# Designing a binder against a DUF1883 domain-containing protein

The target is a bacterial DUF1883 domain-containing protein.

Target sequence: MKYLHEEFDCAGGETVRVDLNKQANVRLLDDNNYRHFRSGGRYRCGGGLAKTTPVLLTVPNAGRWHVVVDLGGYAGSVRASITLLN

Starting binder sequence: DEEEEDEEMIERIIELLKEYMDSIKAIRFLWLRDGDDDESLIRFFRRLMERMRENNIDFPIFMKEVESEEEEEQ

Backbone model:
Amino acid sequence: MKYLHEEFDCAGGETVRVDLNKQANVRLLDDNNYRHFRSGGRYRCGGGLAKTTPVLLTVPNAGRWHVVVDLGGYAGSVRASITLLN
Amino acid sequence: DEEEEDEEMIERIIELLKEYMDSIKAIRFLWLRDGDDDESLIRFFRRLMERMRENNIDFPIFMKEVESEEEEEQ
């Protein structure tokens, strides 16, 4: 499955802002759940299908956090801006 | 209409930069493309940079391609 991915080292409490030009899934995952996501396993994440932007997600605690933008396995294109805000 | 949707996205990015520049720890621009349509991507970034100049925004912009193409980042 194709997806966009960024990672950040976070203190907890930051806002992840995602702007999109089309609908897409926006997922916020800790390091452990990202490994599960990448391997096709079960995972937990914040977010989901974004029908409107900006998408605002709060980083719940310190650690390495991953932002994924995907089209759920469907064909197509998307442009994303991923911003980490204090 | 993709061109209209791109302009709306650009406006939201400009507003973000104007209102929250001091709060930004990081900003990344990525795209997931379907086939070889480089023209629309080039037009998008040209328009974004034009709007940044119009608003006196001096902020570094870095593009990142789809991860599945396995390019290394520096």
């Amino acid at each position: 499955m194709k997806y966009l991915h960024e990672e950040f080292d976070c203190a907890g409490g930051e806002t992840v802002r995602v702007d999109l030009n089309k609908q897409a899934n926006v997922r916020l995952l800790d390091d452990n759940n990202y490994r599960h996501f990448r391997s096709g396993g079960r995972y937990r994440c914040g977010g989901g299908l974004a029908k409107t932007t900006p998408v605002l997600l709060t980083v719940p605690n310190a650690g390495r956090w991953h932002v994924v933008v995907d089209l759920g396995g469907y064909a197509g294109s998307v442009r994303a801006s991923i911003t980490l805000l204090n | 209409d993709e061109e209209e949707e791109d302009e709306e996205m650009i406006e939201r990015i400009i507003e973000l930069l104007k209102e929250y520049m001091d709060s930004i720890k990081a900003i990344r621009f990525l795209w997931l493309r379907d086939g070889d349509d480089d023209e629309s991507l080039i037009r998008f970034f040209r328009r974004l940079m034009e709007r940044m100049r119009e608003n006196n925004i001096d902020f570094p912009i870095f593009m990142k391609e789809v991860e599945s193409e396995e390019e290394e980042e520096q």

Every structure, contact and verdict below is a model's computed view of the interface; nothing here was measured in a lab.

## 1. A26P with F44M

Problem: Does A26P, together with F44M, make the binder–target association less stable? In the starting design, binder Ala26 sits in strand 1, where it touches the target's Phe8 and pairs backbone to backbone with the target's Leu84. Binder Phe44, in helix 2, rests against the target's Arg79.

Solution: Yes, the association is predicted to become less stable, so the starting design remains the working design. Met44 still covers Arg79, but Pro26 loses both of Ala26's contacts and only grazes the target's Ile82 and Thr83. Proline is a poor fit for a hydrogen-bonded strand, which may explain the drop, although the two changes weren't tested apart.

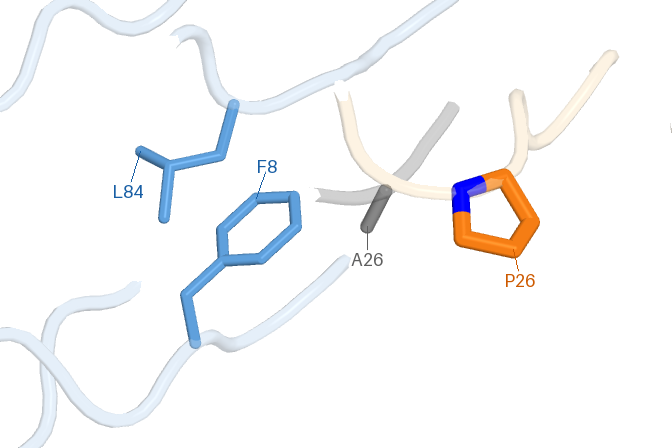
A26P beside the target's Phe8 and Leu84, with the old side chain in gray, the new one in orange and the target's residues in blue. Each close-up shows one of several predicted models, with close polar atoms joined by dashes; the text counts only contacts that most of the models share.

## 2. I13L with R28Q and D34E

Problem: Would I13L, R28Q and D34E make the binder better? Binder Ile13, in helix 1, packs against the target's Ser81. Arg28, in strand 1, forms a salt bridge with the target's Glu6 and pairs with the backbone of Ile82. Asp34, in a loop, touches the target's Gly76.

Solution: Probably not; the candidate looks far worse, and none of the three is carried forward. Gln28 keeps the strand pairing and still touches Glu6, but it has no charge, so the salt bridge is gone. Leu13 makes only slight contact with Ser81 and Asp19, while Glu34 stays on Gly76. The lost charge pairing may contribute, but the trio can't be separated.

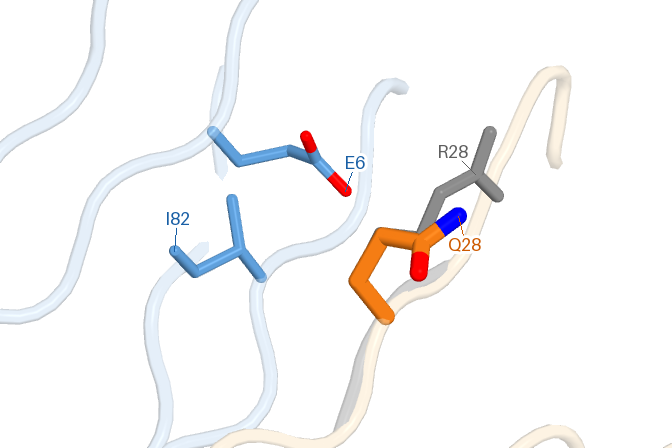
R28Q, drawn with the target's Glu6 and Ile82.

## 3. L32N

Problem: Does L32N strengthen or weaken the complex with the target? Binder Leu32 lies in the loop after strand 1. It packs among the target's Lys2, Tyr3, Leu4, Leu71 and Val78, and its backbone pairs with Val78.

Solution: It does neither, by prediction, and Leu32 stays. Asn32 touches only Leu4 and Ser77, and its side chain now hydrogen-bonds to Val78's backbone. Elsewhere, binder Asp34 and Asp36 gain salt bridges with the target's Lys2 and Arg79. These new polar contacts may offset the lost greasy packing.

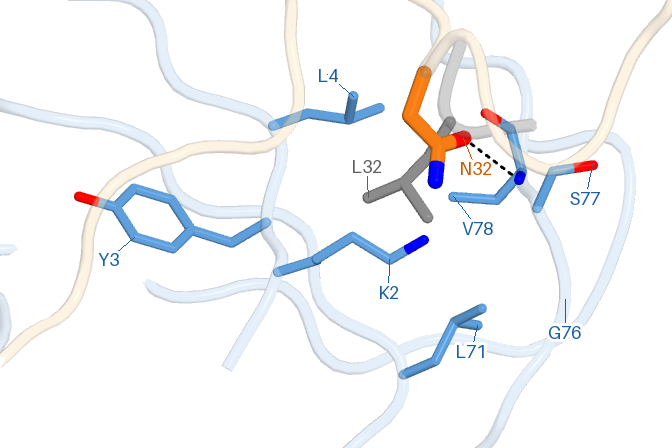
L32N in its pocket of target residues Lys2, Tyr3, Leu4, Leu71, Gly76, Ser77 and Val78.

## 4. R12S with Y20H and A26K

Problem: Give me a call on R12S, Y20H and A26K together: keep, cut, or indifferent? Binder Arg12, in helix 1, forms a salt bridge with the target's Asp19 and also bonds to Arg17, Leu20 and Thr53. Tyr20, in the same helix, only brushes the target's Arg17 and Leu85. Ala26 has the strand contacts described in the first candidate.

Solution: Keep; predicted binding improves, and all three changes enter the working design. Ser12 makes fewer contacts, but it still hydrogen-bonds to Arg17 and Asp19. His20 touches little, as Tyr20 did. Lys26 keeps the contact with Phe8 and the pairing with Leu84, and adds a salt bridge with the target's Glu6 and a side-chain hydrogen bond to Glu7's backbone. Lys26's opposite charge to Glu6 is a plausible source of the gain, though no single change has earned the credit.

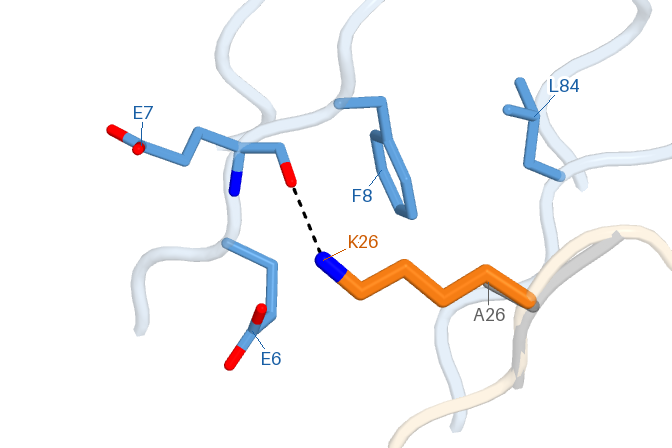
A26K near the target's Glu6, Glu7, Phe8 and Leu84.

## 5. R28F

Problem: Does R28F make the binder–target association less stable? Binder Arg28 now lies along the target's Glu6, without the earlier salt bridge, and still pairs with Ile82's backbone.

Solution: Yes, the association is predicted to become less stable, so Arg28 stays. Phe28 keeps the strand pairing and touches both Glu6 and Phe8, but the neighboring Lys26 loses its salt bridge with Glu6. A bulky, nonpolar ring beside an acidic residue may be a poor trade here.

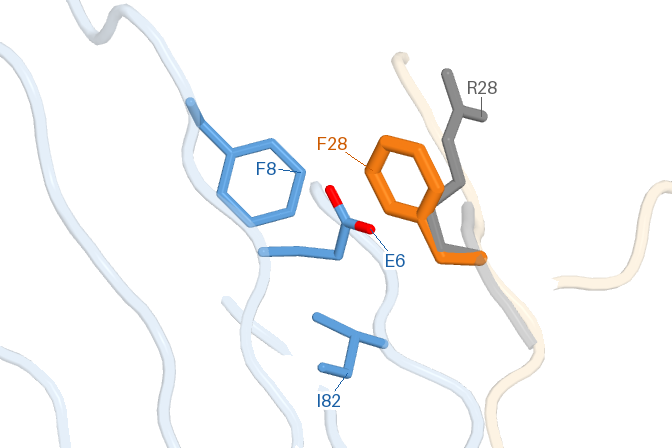
R28F against the target's Glu6, Phe8 and Ile82.

## 6. E5Q with I24F and L30K

Problem: Would E5Q, I24F and L30K make the binder better? Binder Glu5, in helix 1, hovers near the target's Asn21 and Lys22. Ile24, in the loop before strand 1, packs on the target's Thr83 and Leu85. Leu30, in strand 1, covers the target's Leu4, Glu6 and Ile82 and pairs with Ala80's backbone.

Solution: Probably not; the candidate looks worse, and all three changes are dropped. Gln5 settles on Asn21, and Phe24 keeps Ile24's contacts. Lys30 gains a salt bridge with Glu6 and a hydrogen bond to His5's backbone, but gives up Ile82. Placing a charge beside nonpolar Leu4 and Ile82 may cost more than the new bonds return, although the changes were made together.

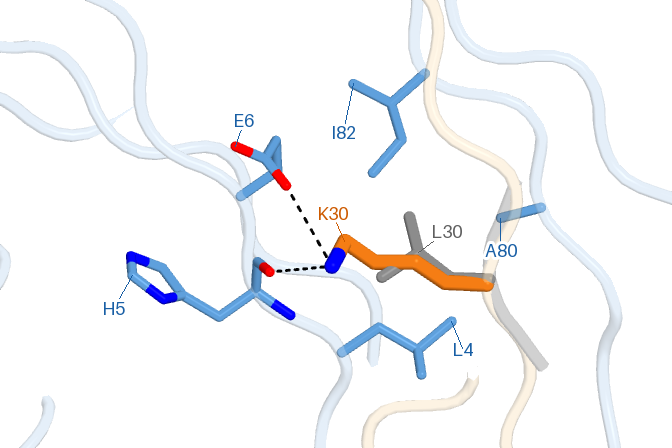
L30K, surrounded by the target's Leu4, His5, Glu6, Ala80 and Ile82.

## 7. W31T

Problem: Does W31T strengthen or weaken the complex with the target? Binder Trp31, at the end of strand 1, lies against the target's Arg79.

Solution: It does neither, by prediction, and Trp31 stays. The much smaller Thr31 has only faint contact with the target's Leu4, Val78 and Arg79. Trp31 touched just one target residue, so its large ring may have been contributing little.

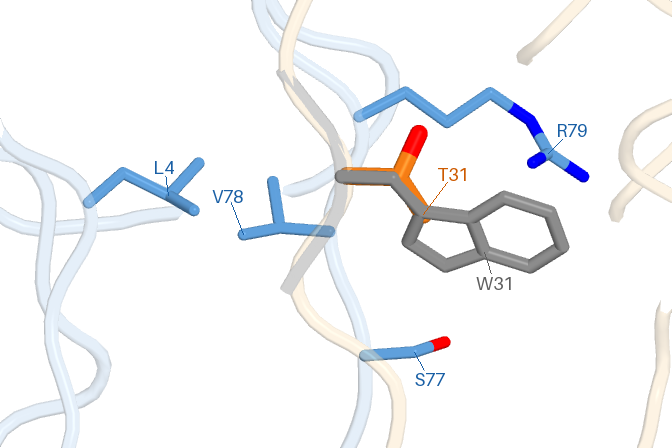
W31T with the target's Leu4, Ser77, Val78 and Arg79.

## 8. F29W

Problem: Give me a call on F29W: keep, cut, or indifferent? Binder Phe29, in strand 1, packs on the target's Ser81.

Solution: Cut; predicted binding worsens sharply, and Phe29 remains. Trp29 still packs on Ser81, so its own contacts don't explain the size of the fall. Nearby, Lys26 loses its hydrogen bond to Glu7's backbone. Tryptophan is larger than phenylalanine, and the site may lack room for it.

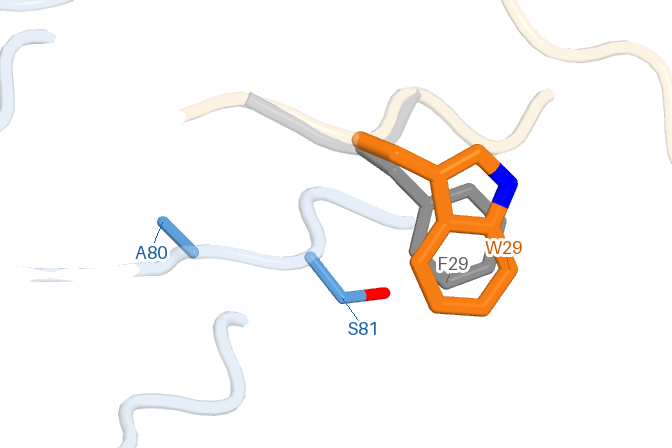
F29W at the target's Ala80 and Ser81.

## 9. M9I with R28I

Problem: Does M9I, together with R28I, make the binder–target association less stable? Binder Met9, in helix 1, spreads over the target's Asp19, Leu20, Asn21, Arg79, Ala80 and Ser81. Arg28 touches Glu6 and pairs with Ile82.

Solution: Yes, the association is predicted to become far less stable, so Met9 and Arg28 both stay. Ile9 reaches only Asn21, while Ile28 keeps Arg28's listed contacts. Isoleucine is shorter than methionine, which may leave much of this surface uncovered. Still, the pair was tested only as a pair.

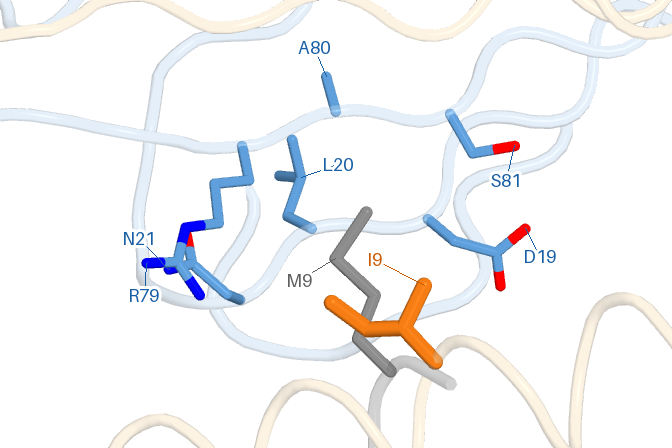
M9I over the target's Asp19, Leu20, Asn21, Arg79, Ala80 and Ser81.

## 10. L32M

Problem: Would L32M make the binder better? Binder Leu32 packs on the target's Lys2, Leu4, Leu71 and Val78, and pairs with Val78's backbone.

Solution: Probably, yes, and Met32 joins the working design. It keeps all of those contacts and adds Tyr3, while binder Glu69 also begins pairing with Tyr3's backbone. Methionine is nonpolar, like leucine, but longer, which may help it cover more of this greasy patch.

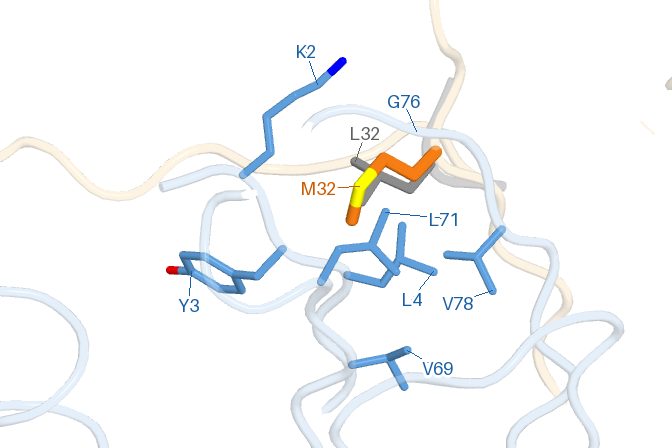
L32M among the target's Lys2, Tyr3, Leu4, Val69, Leu71, Gly76 and Val78.

## 11. E71R

Problem: Does E71R strengthen or weaken the complex with the target? Binder Glu71, in helix 3, bonds to the backbone of the target's Met1 and packs on Met1, Tyr3 and Arg38.

Solution: It does neither, by prediction, and Glu71 stays. Arg71 keeps the backbone pairing with Met1 and reaches further, to the target's Phe37, Gly40 and Gly41. It also gives up glutamate's negative charge beside Arg38, which may cancel the benefit of the extra contacts.

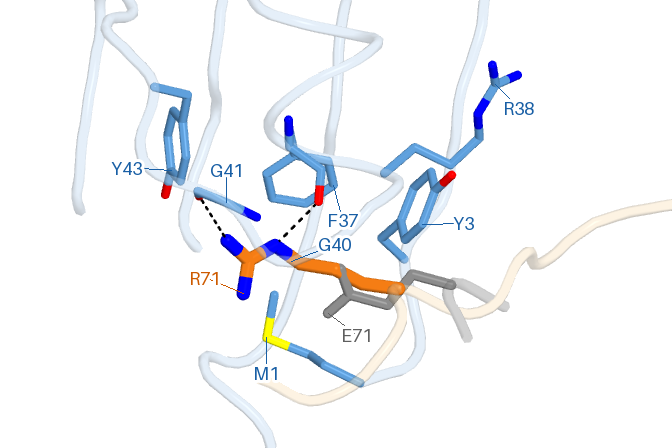
E71R near the target's Met1, Tyr3, Phe37, Arg38, Gly40, Gly41 and Tyr43.

## 12. L16H with E71Y

Problem: Give me a call on L16H with E71Y: keep, cut, or indifferent? Binder Leu16, in helix 1, packs on the target's Arg17, Thr83 and Leu85. Glu71 holds Met1 as before.

Solution: Cut; predicted binding worsens sharply, and both original residues stay. His16 gains a hydrogen bond to Arg17 but no longer packs on Thr83. Tyr71 touches Phe37 but loses both hydrogen bonds to Met1. Swapping a greasy side chain for a polar one at position 16 may hurt, as may the loss at position 71; this candidate can't say which matters more.

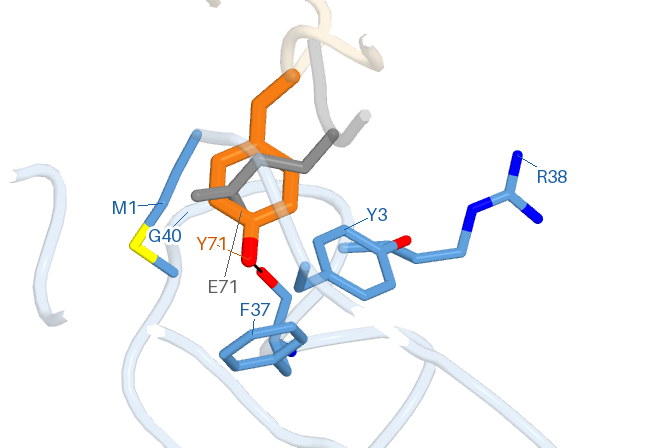
E71Y beside the target's Met1, Tyr3, Phe37, Arg38 and Gly40.

## 13. R28S with M32W

Problem: Does R28S, together with M32W, make the binder–target association less stable? Binder Arg28 packs on Glu6 and pairs with Ile82. Met32 packs on the target's Lys2, Tyr3, Leu4, Leu71 and Val78.

Solution: No, the association is predicted to become more stable, and both changes are carried forward. Ser28 hydrogen-bonds to Glu6 and keeps the strand pairing. Trp32 holds all of Met32's packing contacts, adds Gly76 and Ser77, and hydrogen-bonds to Gly76's backbone. Its broad aromatic surface may suit this patch, but the gain belongs to the pair for now.

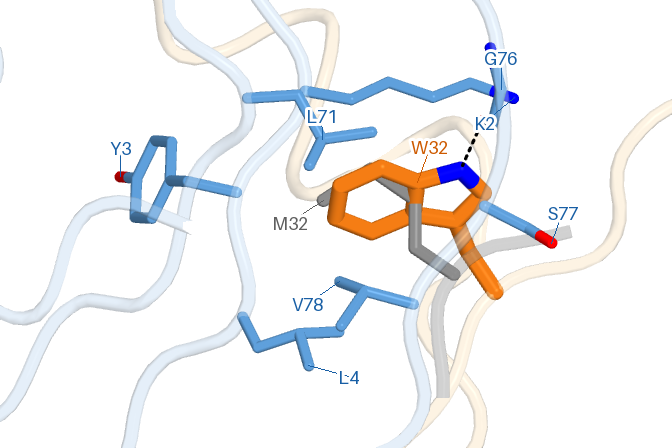
M32W across the target's Lys2, Tyr3, Leu4, Leu71, Gly76, Ser77 and Val78.

## 14. S28R

Problem: Would S28R make the binder better? This restores the earlier arginine while keeping Trp32. Binder Ser28 currently hydrogen-bonds to the target's Glu6 and pairs with Ile82.

Solution: Probably not; it looks worse, so Ser28 stays. Arg28 packs on Glu6 and keeps the pairing, but Phe29 loses contact with Arg79 and Ala80, and Trp32 loses its bond to Gly76. With Trp32 present, then, serine is the favored partner. Charge alone would favor arginine beside Glu6, so the smaller size of serine may matter more.

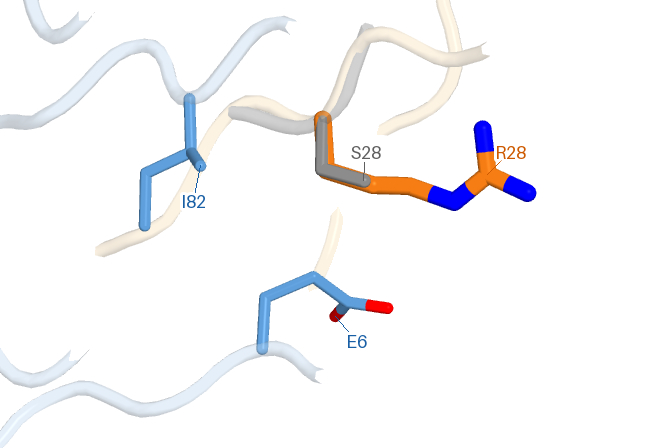
S28R facing the target's Glu6 and Ile82.

## 15. R33S

Problem: Does R33S strengthen or weaken the complex with the target? Binder Arg33, in the loop after strand 1, makes one backbone hydrogen bond to the target's Lys2.

Solution: It does neither, by prediction, and Arg33 stays. Ser33 has no lasting contact with the target. Arg33's side chain had none listed either, which may be why losing it costs so little.

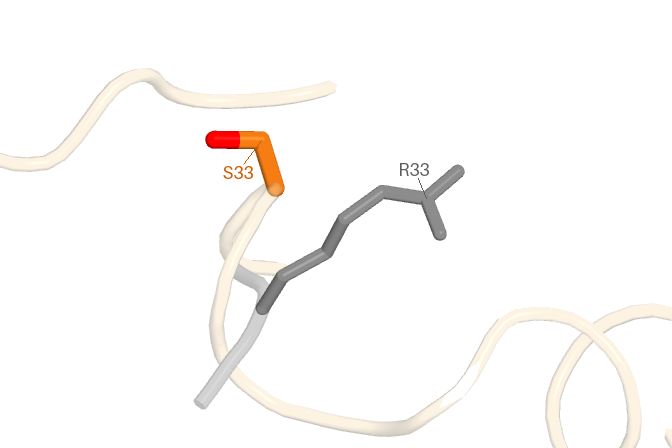
R33S, with no target residue close enough to be drawn.

## 16. L30F

Problem: Give me a call on L30F: keep, cut, or indifferent? Binder Leu30 packs on the target's Leu4 and Ile82 and pairs with Ala80's backbone.

Solution: Cut; predicted binding worsens sharply, and Leu30 stays. Phe30 keeps those contacts and adds His5 and Glu6, so a simple tally points the wrong way. However, Phe29 loses Arg79 and Ala80, and Trp32 loses its bond to Gly76. The larger ring may disturb its neighbors.

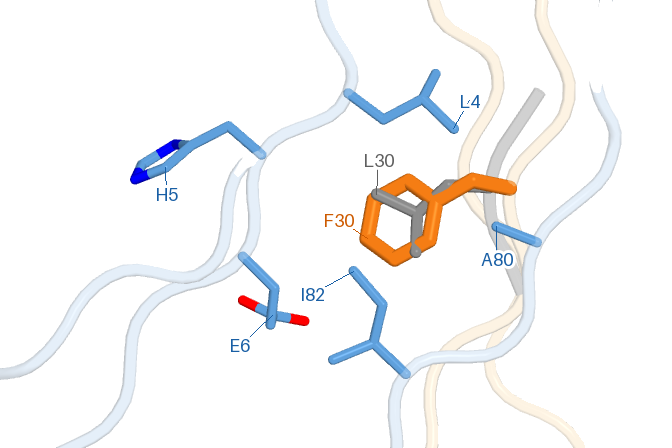
L30F with the target's Leu4, His5, Glu6, Ala80 and Ile82.

## The final design

The last working design is the overall best, and it is predicted to bind far better than the start. It carries R12S, Y20H, A26K, R28S and L32W.

Final binder sequence: DEEEEDEEMIESIIELLKEHMDSIKKISFLWWRDGDDDESLIRFFRRLMERMRENNIDFPIFMKEVESEEEEEQ

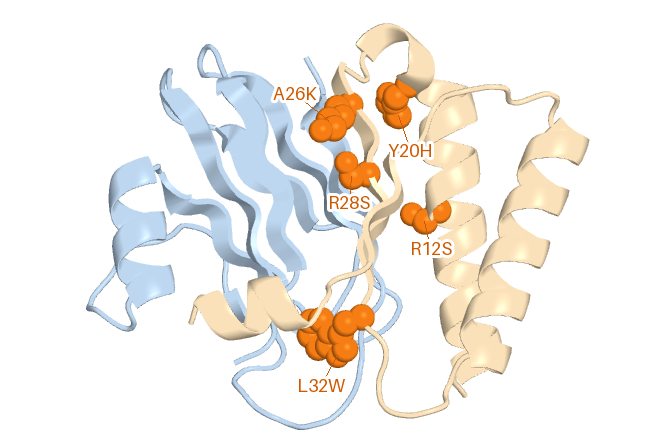
The whole final complex, with the target in pale blue, the binder in pale orange and the side chains that differ from the start as orange spheres.

## What this target wants from a binder

The predictions favor a binder whose strand 1 pairs with the target's edge from Ala80 to Leu84, backed by helix 1 and the loop after the strand.

At position 32, they favor a large nonpolar side chain over the target's Leu4, Leu71 and Val78. Methionine beats leucine on its own; tryptophan's gain came alongside Ser28. At position 30, leucine is the best residue tried: phenylalanine alone is far worse, and lysine did poorly in company. Phe29 also looks worth keeping, since tryptophan is far worse there.

Near the target's Glu6, Lys26 and Ser28 are the favored combination. Ser28 has direct support from its reversal to arginine; Lys26 arrived with two other changes. In helix 1, Met9 and Leu16 probably deserve to stay nonpolar, and Met9 long as well, though their replacements were tested only in combinations.

Positions 31 and 33 look tolerant, as does 71 toward arginine. What the predictions advise against is proline in the pairing strand, extra bulk at positions 29 and 30, and judging a change by its number of contacts alone.